# Reshaping a minibinder's interface with a TusA-related sulfurtransferase

The starting design was a 92-residue helical minibinder that laid its second helix across a TusA-related sulfurtransferase from Candidatus Planktophila limnetica. All structures and effects here were predicted computationally, and none was verified by measurement.

Target sequence: MKEIDARGLRCPQPIIELSKEVTFMQAGDQVMLHSDDPATEPDLVAWSRMTGNVFDKKSKDLFVITKLSER

Starting binder: RRREIIERAREVLEKAMEEFGKRYPEYARLDPESEEYVRASVGMTVVVVAYLDLVNGLEIDEEIFREEAEEYVDGFMQEYVERLLELYRELQ

Structure prediction before any mutation:
């Protein structure tokens, strides 16, 4: 599983890095996002609505993103 | 034609990020756990995600984008939301 280390970055950079990886992944693939910006989870909620992908928060600064969009 | 639209979208995003950055010294003083900081962050994320979908040739769900933009994108950024939607429609 790929990992994206976005710790120390602030909005919108963690989501930019995530989007770059997910856009070209296959459906069903997963990536871990390491991000300690407090806005990360709310950003991911909006990102999930807009892209059709999902995330699962594992800890305060760790998220597992699953590509569901066939895009 | 597609390259011109993408170049215009990049310019729109660059201007939007520049305006956000001018405001950022004010937002940098905000408590990062505050509703104000989080709301500004989500608003910028909404704009950026739409831009990334546009340049990657992905479909933008205009209804969802408008809902998120109305909720989170501040007034000083609204012209950039409209420009991105115009460019997206030109690409279709």

Binder helix 2 ran past the target's C11/P12 loop and its helical residues I15, D43, W47 and M50. Helix 1 reached target P12 on one flank, while helix 3 met target R49 and M50 on the other. Each variant was built on the best design so far, called the working design.

## 1. E33W + V49N

Binder E33, in a loop, had no lasting target contact, while V49 on helix 2 rested against target W47 and M50. This variant was predicted to bind more weakly than the starting design. W33 reached target P38, but N49 kept only M50. A polar amide probably suited that greasy patch poorly, though the swaps were not tested separately.

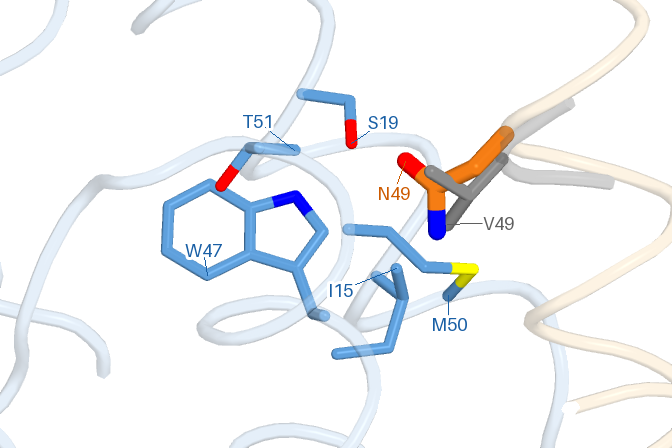
V49N beside target I15, S19, W47, M50 and T51, with the old side chain gray, the new one orange and target residues blue. Only one of the repeated predictions is pictured each time, with dashes for its possible hydrogen bonds; the text counts only contacts that most of the models share.

## 2. L52P + L58R + F65Y

Binder L52 on helix 2 grazed target I16 and S19, loop residue L58 leaned on target R71, and F65 on helix 3 met target M50. With these swaps, the binder was expected to engage far less readily. No reliable pose emerged, leaving no contacts to interpret. Proline may have disrupted the helix, and arginine may have repelled target R71.

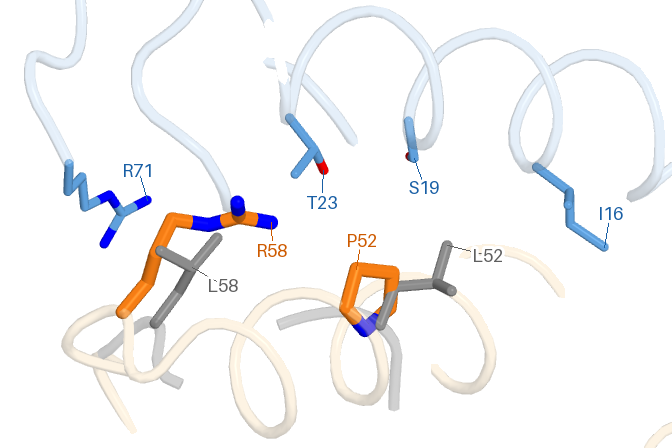
L58R and L52P with target I16, S19, T23 and R71.

## 3. V49A + E67D

Binder V49 touched target W47 and M50, and E67 on helix 3 formed a salt bridge with target R49. The modelled complex appeared less stable than that of the working design. A49 lost W47, and D67 had no persistent partner. Both shorter side chains seemingly fell short of the target.

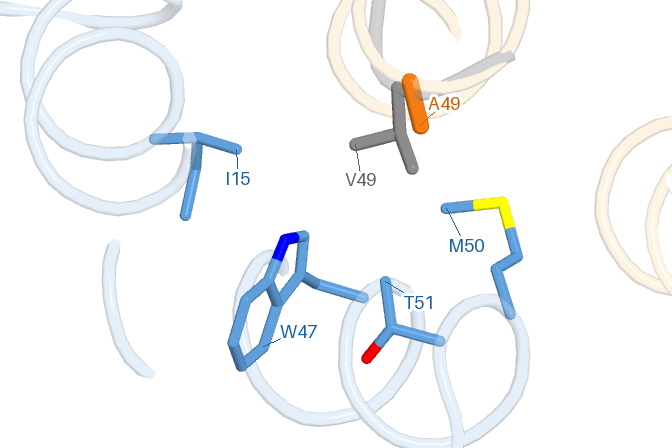
V49A among target I15, W47, M50 and T51.

## 4. S41M + T45F

On helix 2, S41 and T45 both hydrogen-bonded to target D43, and also touched target C11 and I15, respectively. Predicted binding was far worse than the working design's.

M41 met target C11 and A39, F45 spread over target I15, D43, A46, W47 and M50, and binder Y72 gained a hydrogen bond to target R49. However, both hydroxyl bonds to D43 vanished. Covering a carboxylate while removing its partners likely cost more than the added packing returned.

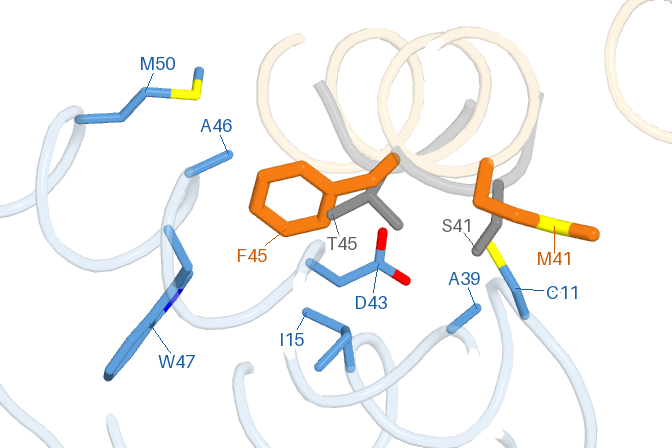
T45F and S41M with target C11, I15, A39, D43, A46, W47 and M50.

## 5. M17Y + E67W

Binder M17 on helix 1 lay against target P12, and E67 paired with target R49. The bottom line was poorer predicted binding. Y17 only brushed target I16, and W67 scarcely reached R49. Binder Y27 and A28 gained hydrogen bonds to the target's R10/C11 loop, apparently too little to offset the lost salt bridge and the P12 contacts lost by binder positions 17 and 48.

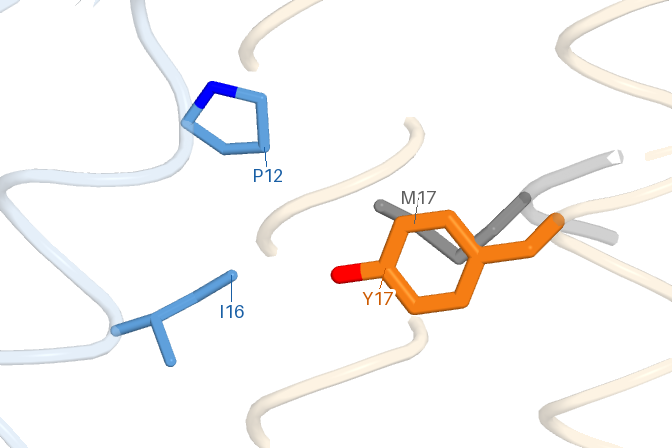
M17Y near target P12 and I16.

## 6. Y37N + I64Y

Binder Y37 on helix 2 hydrogen-bonded to target D37 and touched A39, while I64 on helix 3 lay across target R49 and M50. The computed effect on binding was unfavorable.

Y64 kept M50 and bonded to the R49 backbone, and binder Y72 also bonded to R49. But N37 lost hold of the target, and binder S41 and T45 left target C11 and I15. Tyrosine's reach may have anchored that end of helix 2.

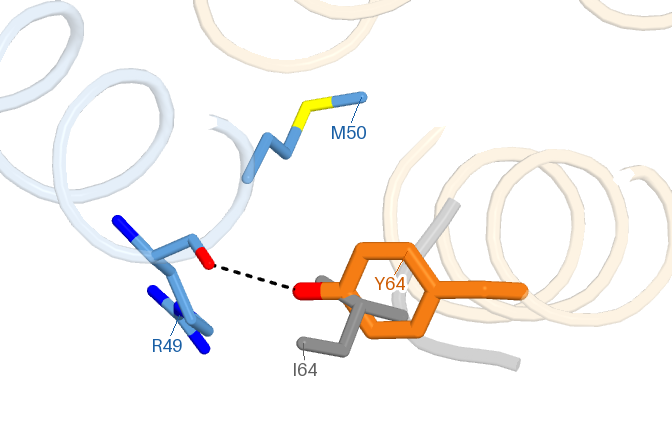
I64Y beside target R49 and M50.

## 7. T45Y + V49L

Binder T45 sat against target I15 and D43, a helical turn from V49 at target W47 and M50. Against the working design, this variant was predicted to bind far more weakly.

Y45 kept its partners, including the D43 hydrogen bond, and L49 traded W47 for target T51. The pose shifted: binder Y27 reached target C11 and D43, but binder P32, Y37 and V38 lost earlier interactions. Extra bulk probably displaced the helix, suggesting that position 45 needed compactness as well as a hydroxyl.

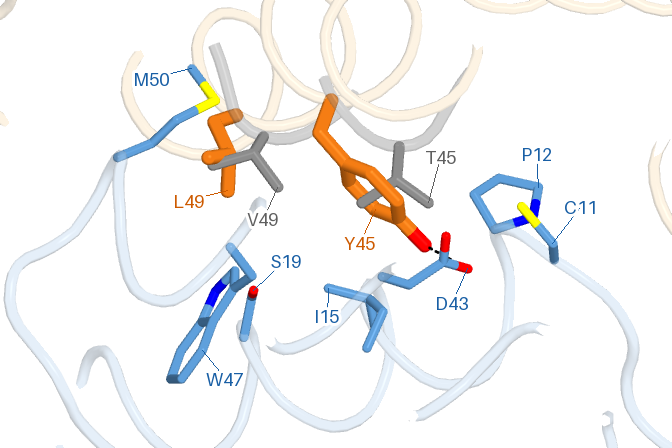
T45Y and V49L with target C11, P12, I15, S19, D43, W47 and M50.

## 8. E14R + R23K + F65V

Binder E14 and R23 on helix 1 made no regular target contact, and F65 touched target M50. The binder was now expected to engage more readily, and it became the working design. V65 still met M50, so that contact needed no aromatic ring, while R14 and K23 stayed off the interface. The contacts did not explain the gain.

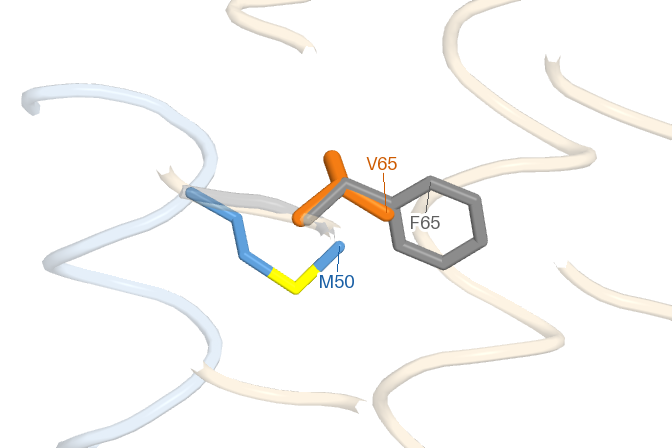
F65V next to target M50.

## 9. V49L + E68D

Binder V49 contacted target W47 and M50, while E68 on helix 3 lay along target R49 in a salt bridge. Carrying these swaps, the modelled complex appeared less stable. L49 kept both partners and added target I15, and D68 kept the bridge, but binder N56 left target T23. The larger leucine or shorter acid may have strained the fit.

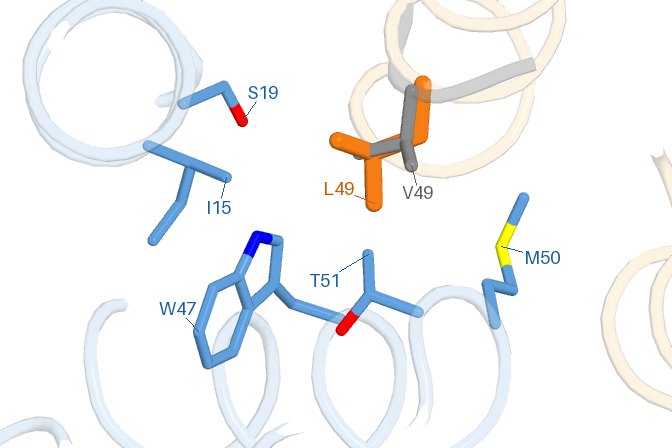
V49L among target I15, S19, W47, M50 and T51.

## 10. V46F + E68Q

Binder V46 on helix 2 met target M50, and E68 paired with target R49. Computed binding was far worse than the working design's. Q68 still touched R49 but lacked the charge for a salt bridge. F46 stayed on M50, while binder I64 lost it. Lost charge pairing, crowding around the methionine, or both could have been responsible.

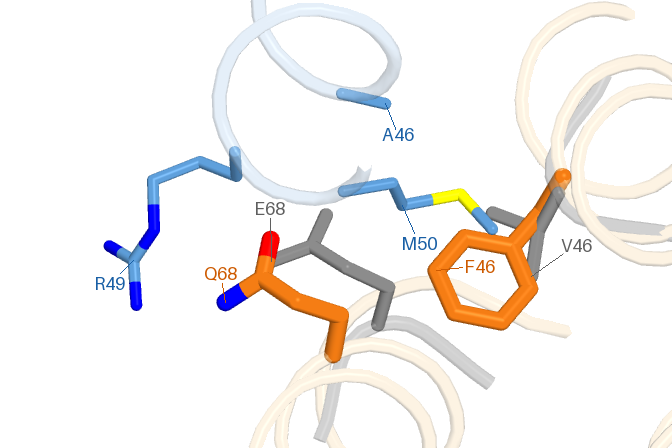
E68Q and V46F with target A46, R49 and M50.

## 11. V12A + Y24Q

Neither V12 nor Y24, both on binder helix 1, consistently touched the target. The upshot was improved predicted binding, and both swaps were carried forward. A12 remained out of contact, Q24 skimmed target C11, and binder M44 gained contact with C11. Smaller side chains may have let the binder settle against that loop, though neither swap could be credited alone.

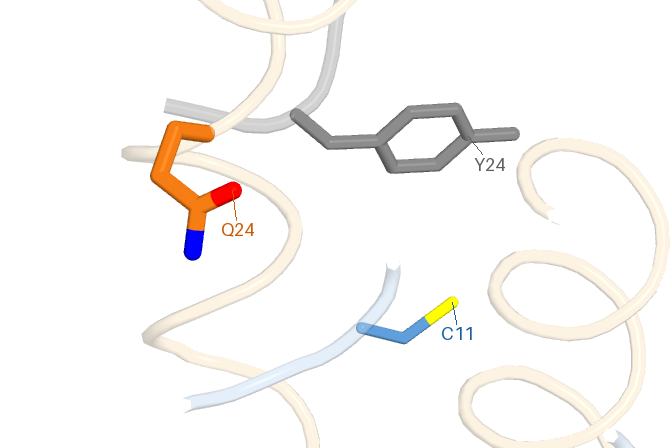
Y24Q near target C11, with the old binder overlaid on the new pose.

## 12. L52D + L58V

In the working design, L52 rested on target I16 and L58 on target R71. The predicted effect on binding was strongly unfavorable. D52 exchanged I16 for a hydrogen bond to target S19, while V58 kept R71. Helix 2 gained contacts with target A39 and D43, but binder M17 and M44 lost target P12 and C11, respectively. Placing a charge beside hydrophobic I16 was probably costly.

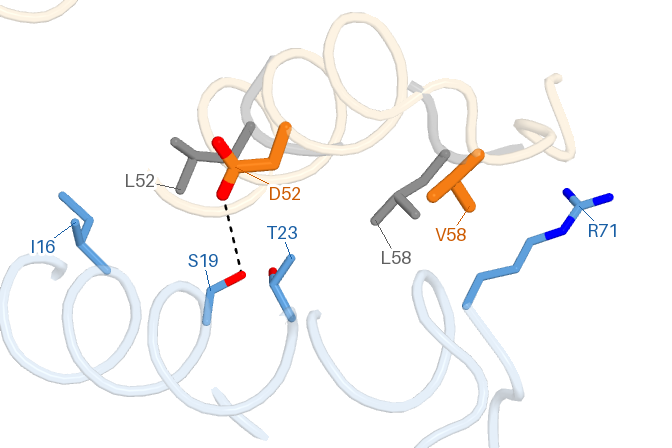
L52D and L58V with target I16, S19, T23 and R71.

## 13. T45P + E68K

Binder T45 touched target I15 and bonded to D43, and E68 bridged to target R49. This variant was predicted to bind much more weakly than the working design. Its placement was too uncertain to read contacts from. Proline removed a hydroxyl and likely distorted helix 2, while lysine presumably put like charges together at R49.

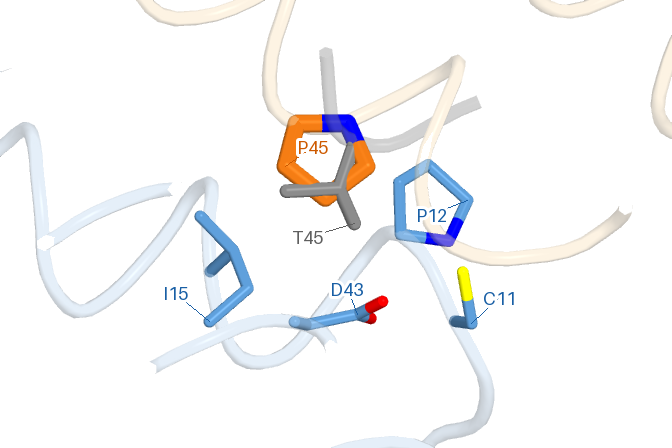
T45P with target C11, P12, I15 and D43.

## 14. P32I + D53N + N56H

Binder loop residue P32 touched target P38. On helix 2, D53 formed a salt bridge with target R71, and N56 met target T23. The altered binder was expected to engage far less readily.

I32 kept P38, H56 added a hydrogen bond to T23, and N53 gave up R71 for a bond to the target's M50 backbone. Binder Y37 lost target A39, and binder V42 lost its backbone bond to target D43. The missing salt bridge and a loop loosened without proline were both plausible causes.

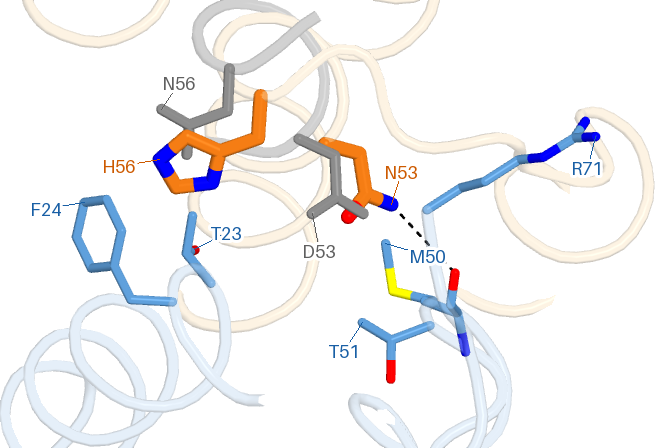
D53N and N56H with target T23, F24, M50, T51 and R71.

## 15. M17L + A50V

Binder M17 spanned target P12 and I16, while A50 on helix 2 just grazed target M50. The result was poorer computed binding. L17 kept only P12, and V50 remained marginal. Binder F20 and E68 gained contacts, but M44 lost target C11 and V49 lost target W47. The branched replacements may have disturbed neighboring packing.

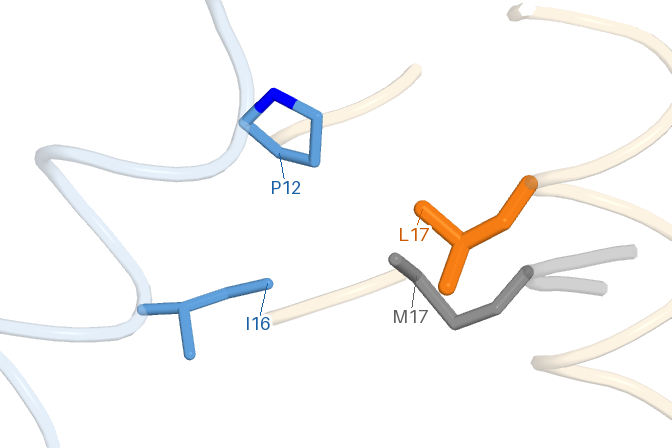
M17L beside target P12 and I16.

## 16. Y27L + V42I

Binder Y27 on helix 1 had no stable target partner, while V42 on helix 2 touched target P42 and made a backbone hydrogen bond with target D43. The predicted effect on binding was favorable, making this the working design.

I42 kept both interactions, and L27 stayed out of contact. Binder Q24 now bonded to the target's C11 backbone, Y37 touched C11, and S41 bonded to target D43, although binder M17 and V48 left target P12. The pair seemingly helped by subtly reseating the binder.

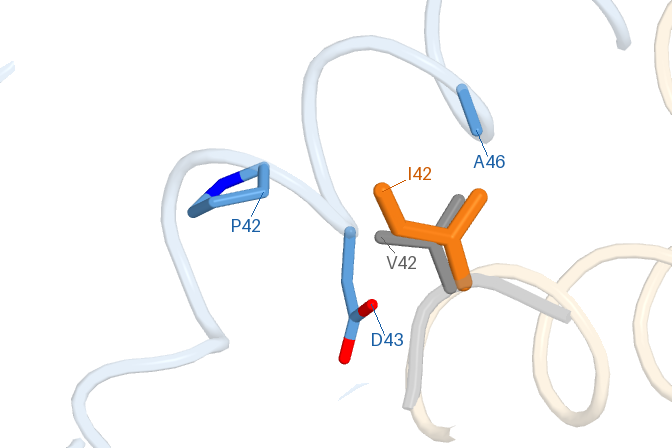
V42I with target P42, D43 and A46.

## 17. I42L + L52F + I64E

Binder I42 engaged target P42 and D43, L52 lightly touched target I16 and S19, and I64 covered target R49 and M50. The modelled complex appeared far less stable with these swaps.

F52 lay against target I16, S19 and K20, but L42 lost the backbone bond to D43, and E64 hardly reached its partners. Despite gains elsewhere, binder Q24 and Y37 lost their interactions with target C11, and T45 traded target I15 for W47. Altered seating and lost hydrophobic cover at M50 probably outweighed the new packing.

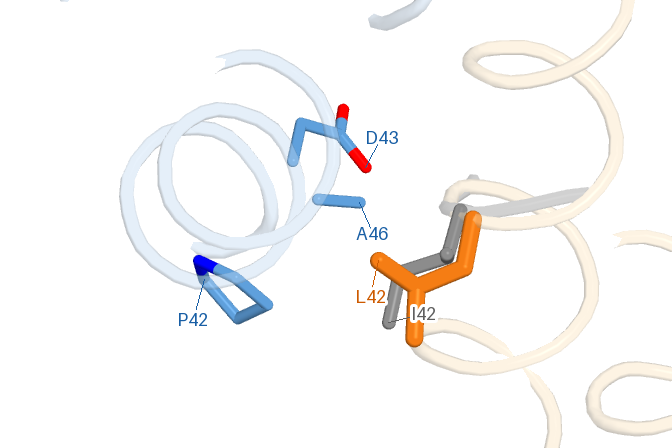
I42L with target P42, D43 and A46.

## The final design and what this target wants

The best design was variant 16, which carried V12A + E14R + R23K + Y24Q + Y27L + V42I + F65V. It was predicted to bind far better than the start, with a confidently modelled interface.

Final binder: RRREIIERAREALRKAMEEFGKKQPELARLDPESEEYVRASIGMTVVVVAYLDLVNGLEIDEEIVREEAEEYVDGFMQEYVERLLELYRELQ

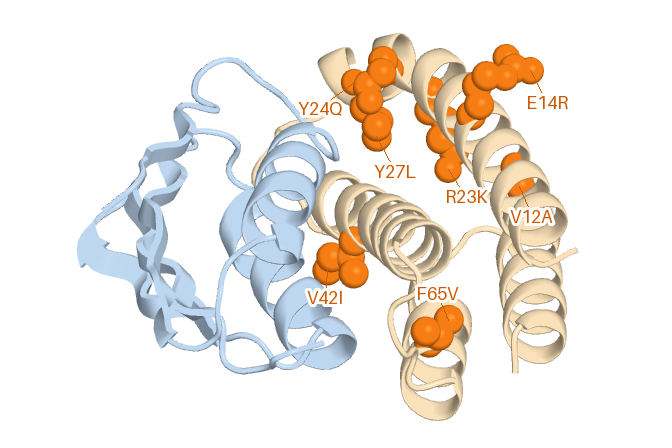
The final complex, with the target pale blue, the binder pale orange and side chains that differ from the start as orange spheres.

The predictions favored a compact face on binder helix 2: small hydroxyl side chains at 41 and 45 for target D43, valine or isoleucine at 42 for target P42, and valines at 46 and 49 for the target's W47/M50 patch. Around that core, they favored binder Y37 at target D37, methionine at 17, hydrophobic residues at 52 and 64, and the acids D53 and E68 facing target R71 and R49.

Variants with helical prolines, bulky central residues, polar groups on greasy patches or lost salt bridges were predicted to fare worse, even when they added contacts. Gains came with conservative changes or smaller replacements for the binder's peripheral aromatics at 24, 27 and 65, sometimes alongside closer contact with target C11. Since every variant combined swaps, these preferences for individual positions remained inferences.